Target, an SseB N-terminal domain-containing protein from Pseudonocardiales (possibly one domain of it): MEDRPVIPPMVYLACDSVDGDDFIVHVRATKDDERAVFVYSAYDRLLNCCGPHQRWVVLPTRNLERVAEHVHFDMILIDIEMPEELRRKAA

Starting design, an 81-residue minibinder: MLKPNVSEIELESEDGKKVKAMIVESDNMIIIEFVFKDEEFGKRFIKKLIEKLKDKFAKIDVFEFEDEKGDFYFQLTLYKR

Here is the predicted structure of the unmutated complex.
Amino acid sequence: MEDRPVIPPMVYLACDSVDGDDFIVHVRATKDDERAVFVYSAYDRLLNCCGPHQRWVVLPTRNLERVAEHVHFDMILIDIEMPEELRRKAA
Amino acid sequence: MLKPNVSEIELESEDGKKVKAMIVESDNMIIIEFVFKDEEFGKRFIKKLIEKLKDKFAKIDVFEFEDEKGDFYFQLTLYKR
């Protein structure tokens, strides 16, 4: 069964770096060697889940398929709290 | 440290209620996000807002969802001409 989360047409993708049009997607490996990316359905959810220093890009949800062509990941975590140890800190 | 191009604005409904919106700006579009506790109020507010904005943008997309707390999110995507 698929209780799929409702996903708006524009989403926020958590990144390790963003420089103009170039960005490096944040990817987390799980205990089962699955690779996950973090996506947020609203800016305030990104802020609450990741903190104010998290870098991000906003993109059409359908473009996540294009991200998958360049970045290996097995799953997308939607609106999931970024663990404290992974949160970006100020300078 | 890079800051996103995000701002918060306050709007007022016809009956005087304050409505907050998050504005996220991109090169060719503006995303405006609202959260309401009352879905009917939100729908009425968004409908009137779109009526005011529709002539100023090439396209306006609206998407609504309810979150796990019962709050109603509206995502407006405004495409520039």

The binder laid its β-strands across a site with two kinds of surface. One was largely nonpolar, formed by the target's V6–P9 loop and its strand residues M10, Y12 and W56. Beside it, target S41 and A42 led into a helix carrying Y43 and the charged pair D44 and R45. All structures and binding outcomes here were computed, and none was measured experimentally.

## Mutant 1: E33→F

The binder's E33, on its third strand, hydrogen-bonded to target Y12 and the backbone of Y43, and lay against both residues and A42. E33→F was predicted to impair binding severely, and the mutation was dropped. No reliable pose emerged. A phenyl ring cannot make those hydrogen bonds, which probably left their partners unsatisfied.

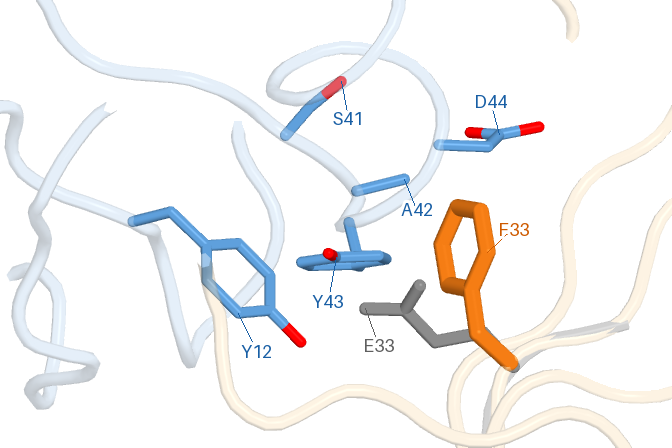
E33→F on the earlier pose near target Y12 and Y43, with the old side chain gray, the new one orange and target residues blue. In every panel, a dashed line is a polar contact in that particular model; the discussion ignores those that don't recur across predictions.

## Mutant 2: E33→R

E33→R replaced the same hydrogen-bonding glutamate with a longer, positive side chain. This was expected to reduce affinity sharply, so E33 stayed. The binder could not be placed with confidence. Arginine is polar but donates hydrogen bonds, whereas the backbone of target Y43 probably needed an acceptor.

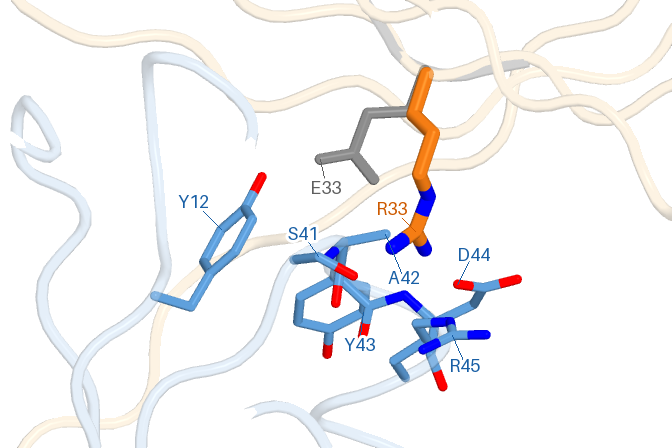
E33→R on the earlier pose, near target Y12, Y43 and R45.

## Mutant 3: M1→Y

At the binder's N-terminus, M1 had no consistent contact with the target. M1→Y was predicted to weaken binding and was set aside. The tyrosine only grazed target D21, too little to explain the loss.

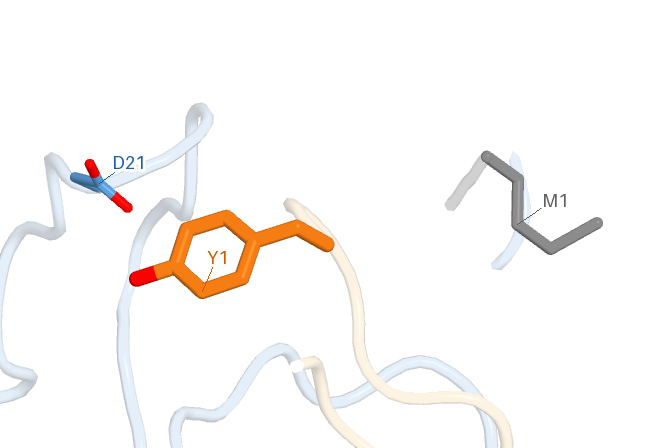
M1→Y near target D21, with the old binder overlaid on the new pose.

## Mutant 4: M22→Y

M22, on the binder's second strand, rested against target Y43. The change M22→Y was predicted to strengthen binding, and this mutant became the working design. The tyrosine kept the contact with target Y43 and also reached D44. A broad, rigid ring probably covered the start of the helix better than flexible methionine did.

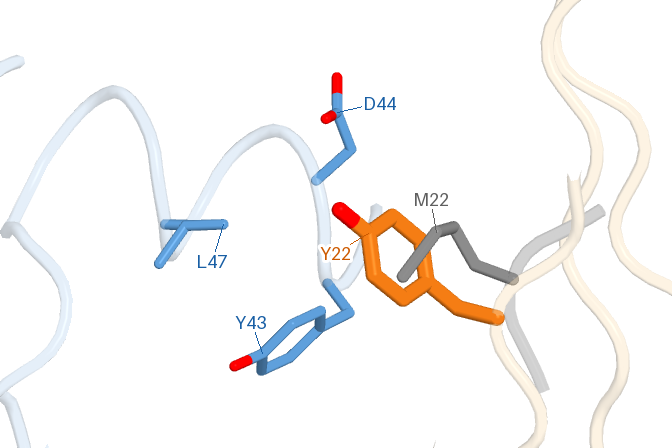
M22→Y beside target Y43, D44 and L47.

## Mutant 5: M1→H/V6→G/V24→N

Binder M1 had no lasting partner, but the binder's V6 touched target Y43 and W56, and its V24 touched target Y12 and W56. Together the mutations were predicted to destabilize the complex greatly, and none was kept. There was no dependable pose. Stripping nonpolar cover from these aromatics was a likely cause, and glycine could also have loosened the strand, but the individual effects could not be separated.

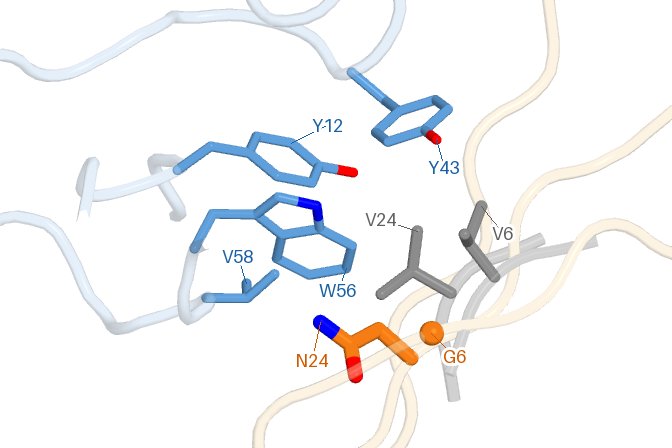
V24→N and V6→G near target Y12, Y43 and W56.

## Mutant 6: F65→Y

In the working design, F65 on the fourth strand lay against target S41 and R45. Adding a hydroxyl with F65→Y was predicted to be harmless but no real help, so it was not adopted here. The tyrosine met target V6 and P8 and hydrogen-bonded to both the side chain and backbone of S41, while binder I31 picked up target V58. The new hydrogen bonds may only have repaid the cost of removing water from those groups.

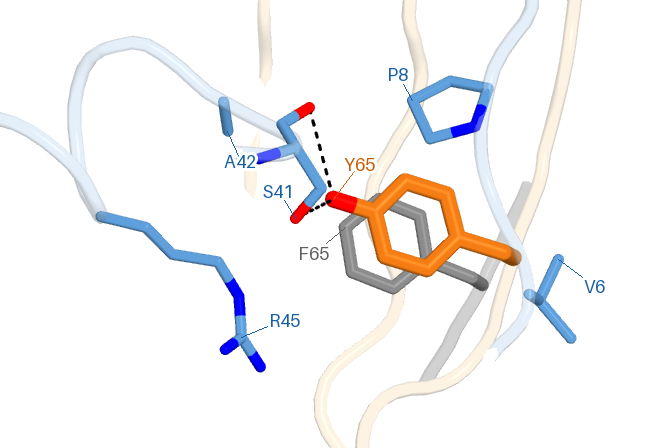
F65→Y among target V6, P8, S41 and R45.

## Mutant 7: L2→V

L2, in the binder's N-terminal loop, had no stable target contact in the working design. Shortening it with L2→V was expected to leave affinity about the same, and leucine was retained. The valine merely brushed target D21, consistent with a peripheral position.

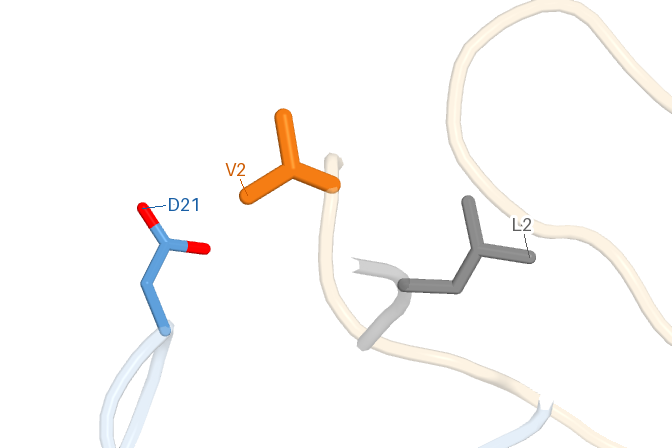
L2→V near target D21, with the old binder overlaid on the new pose.

## Mutant 8: Y22→L/F63→N/E68→D

Binder Y22 covered target Y43 and D44, F63 lay along the target's V6, I7, P8 and P9, and E68 formed a salt bridge with target R45. The combination was predicted to be very harmful and was discarded. It gave no trustworthy pose. Small, polar asparagine seemed a poor match for the proline-rich loop, though losing the ring at 22 or shortening the acid at 68 could also have mattered.

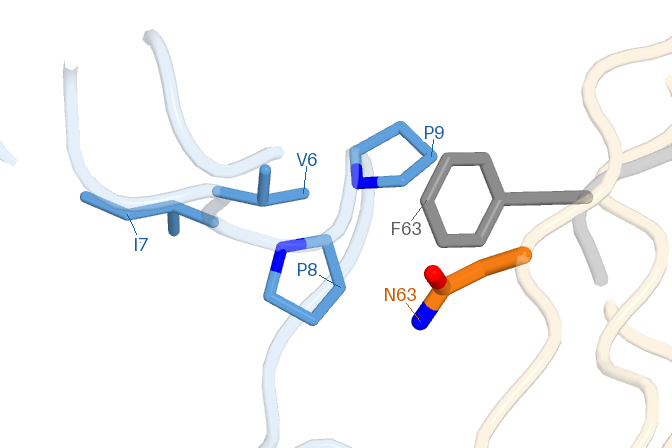
F63→N against target V6, I7, P8 and P9.

## Mutant 9: V24→F/E33→R/Q75→F

Binder V24 sat against target Y12 and W56, E33 bonded to target Y12 and Y43, and Q75 on the fifth strand touched target M10 and hydrogen-bonded to its backbone. Replacing all three was predicted to weaken binding drastically, leaving the working design unchanged. The binder's position became uncertain. E33→R alone had already had that effect, so little could be inferred about either phenylalanine.

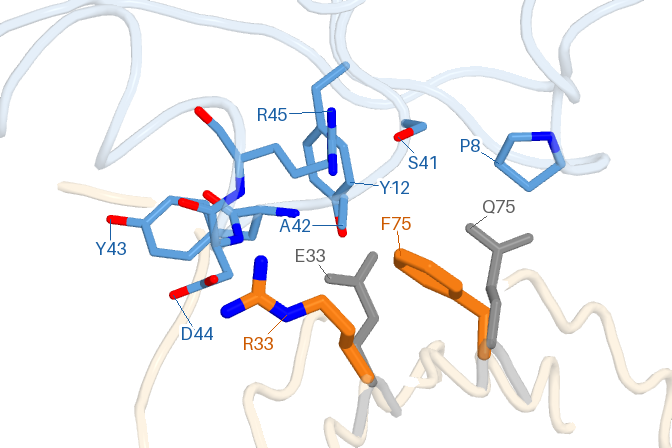
E33→R and Q75→F on the earlier pose, near target P8, Y12 and Y43.

## Mutant 10: Y73→R

Y73, on the binder's fifth strand, contacted target A42 and R45 and hydrogen-bonded to D44. Y73→R was expected to enhance affinity and was carried forward. The arginine formed a salt bridge with target D44 and still lay against R45. That charge pairing apparently outweighed both the nearby positive charge of target R45 and a new proximity between binder E33 and target D44.

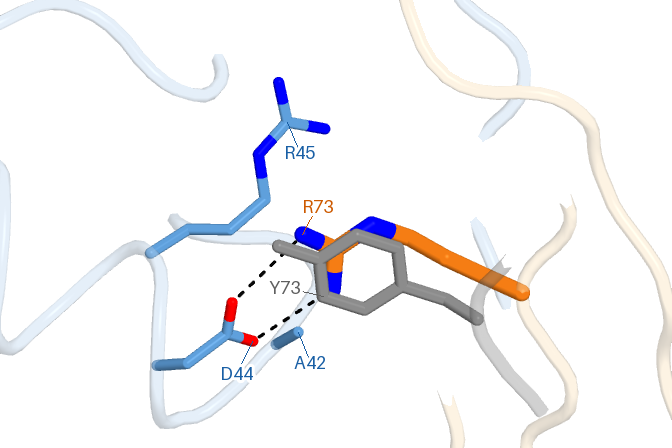
Y73→R beside target A42, D44 and R45.

## Mutant 11: L2→Q/E33→R/Q75→V

Binder L2 now skimmed target D21, E33 kept its hydrogen bonds to target Y12 and Y43, and Q75 touched target P8 and M10 while bonding to the M10 backbone. The three mutations were predicted to impair binding heavily, and all were rejected. No convincing pose was found. Valine could not have replaced the glutamine's hydrogen bond, but E33→R was again probably enough to account for the result.

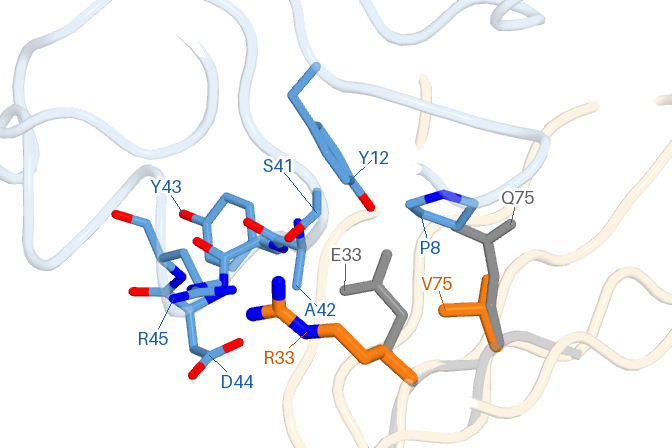
E33→R and Q75→V on the earlier pose, near target P8, Y12 and Y43.

## Mutant 12: E33→W

Besides bonding to target Y12 and Y43, binder E33 sat close to the like charge of target D44. E33→W, which removed the acid, was predicted to destabilize the complex severely and was not kept. The pose was again unresolved. Like phenylalanine and arginine, tryptophan is larger than glutamate and lacks a good hydrogen-bond acceptor, and either property could explain all three results.

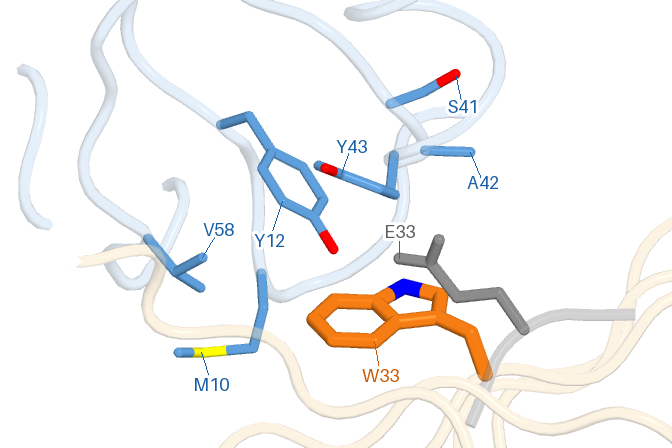
E33→W near target M10, Y12, A42 and Y43.

## Mutant 13: F65→Y

With R73 in place, binder F65 rested on target V6 and P8. In this background F65→Y was predicted to improve binding, and it joined the working design. The tyrosine touched the same two residues, without the hydrogen bonds to target S41 seen earlier. The contacts therefore did not explain the gain, which may have depended on the surrounding sequence.

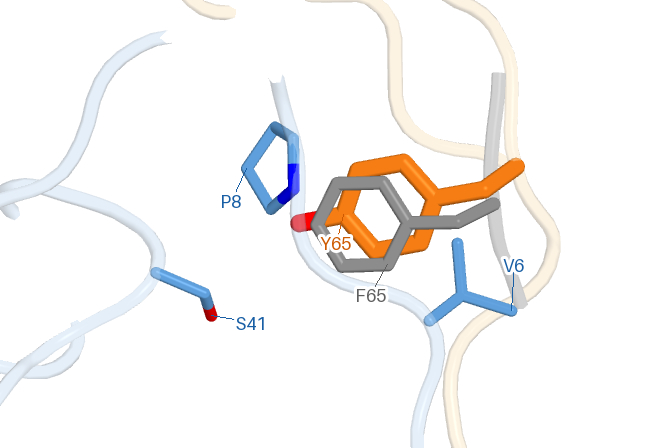
F65→Y near target V6, P8 and S41.

## Mutant 14: V24→I

V24, on the binder's second strand, nestled against target Y12 and W56. V24→I was predicted to make essentially no difference to binding, so valine remained. Isoleucine kept both partners, while binder I31 lost its contact with target V58. The patch seemed to accept an extra methyl group without rewarding it.

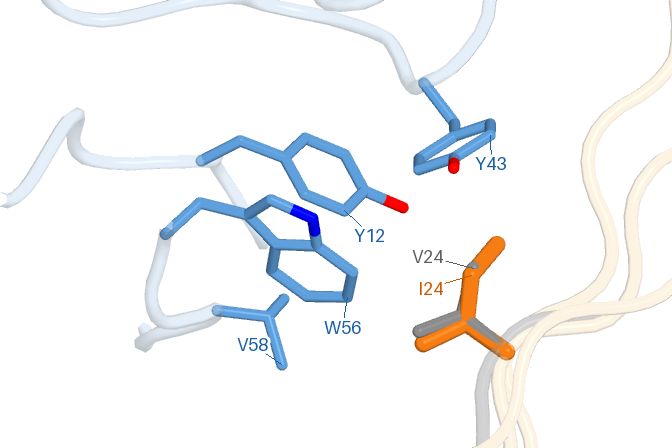
V24→I among target Y12, Y43, W56 and V58.

## Mutant 15: M1→S/V24→I/V35→K

Binder M1 now touched target V18 and R55, V24 still met target Y12 and W56, and V35 on the third strand had no regular partner. This set was predicted to stabilize the complex, and all three mutations were carried forward. S1 only brushed target G20, I24 kept the valine's contacts, and K35 formed a salt bridge with target D44. Since V24→I alone had been neutral, the salt bridge was a plausible source of the gain, but neither K35 nor S1 was tested separately.

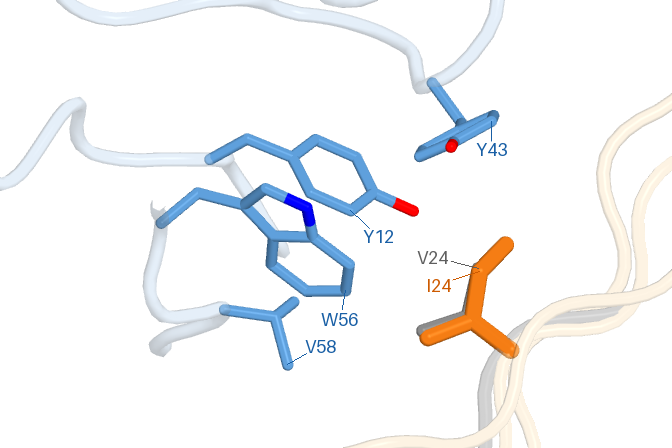
V24→I near target Y12, Y43, W56 and V58.

## Mutant 16: Y22→F

Binder Y22 lay over target Y43 and D44. Removing its hydroxyl with Y22→F was expected to leave affinity roughly unchanged, and the working design kept tyrosine. Phenylalanine made the same contacts, suggesting that the earlier advantage over methionine came from the ring.

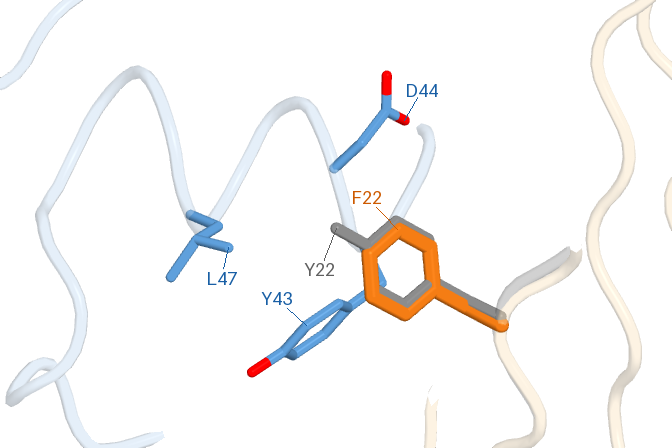
Y22→F beside target Y43, D44 and L47.

## The final design

The best design was mutant 15, which carried M1→S/M22→Y/V24→I/V35→K/F65→Y/Y73→R. It had a confidently modelled interface and was predicted to bind far more strongly than the starting design.

Final sequence: SLKPNVSEIELESEDGKKVKAYIIESDNMIIIEFKFKDEEFGKRFIKKLIEKLKDKFAKIDVFEYEDEKGDFRFQLTLYKR

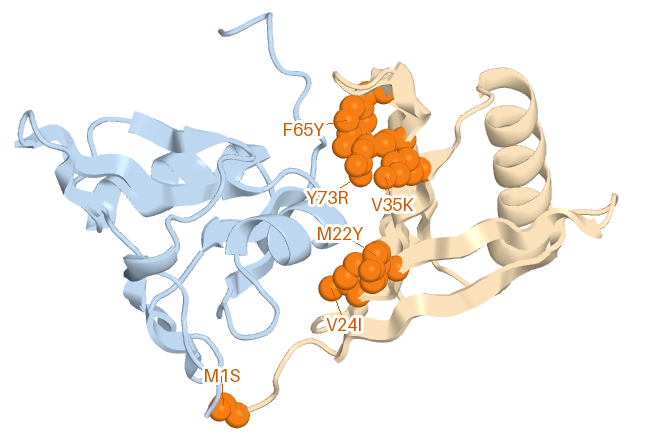
The final complex, with the target pale blue, the binder pale orange and side chains that differ from the start as orange spheres.

## What the target wants

Above all, the predictions favored keeping glutamate at binder position 33, bonded to target Y12 and the backbone of Y43. Around it they favored nonpolar cover: an aromatic ring at 22 over target Y43, valine or isoleucine at 24 against target Y12 and W56, and rings at 63 and 65 along the target's V6–P9 loop. Tyrosine had the edge at 65 in only one of two backgrounds. Binder P4 and V6 on target W56, and M29, I31 and Q75 on target M10, completed this surface, though none was changed alone.

At the helix, the predictions favored complementary charges. Target D44 paired with binder R73 and K35, the evidence being firmer for R73, while target R45 kept its salt bridges to binder D67 and E68.

The clearest thing to avoid was an aromatic or arginine at binder position 33. Combinations that put glycine or asparagine against the target's nonpolar patches were also predicted to bind much more weakly, and single changes at the binder's N-terminus brought no predicted gain.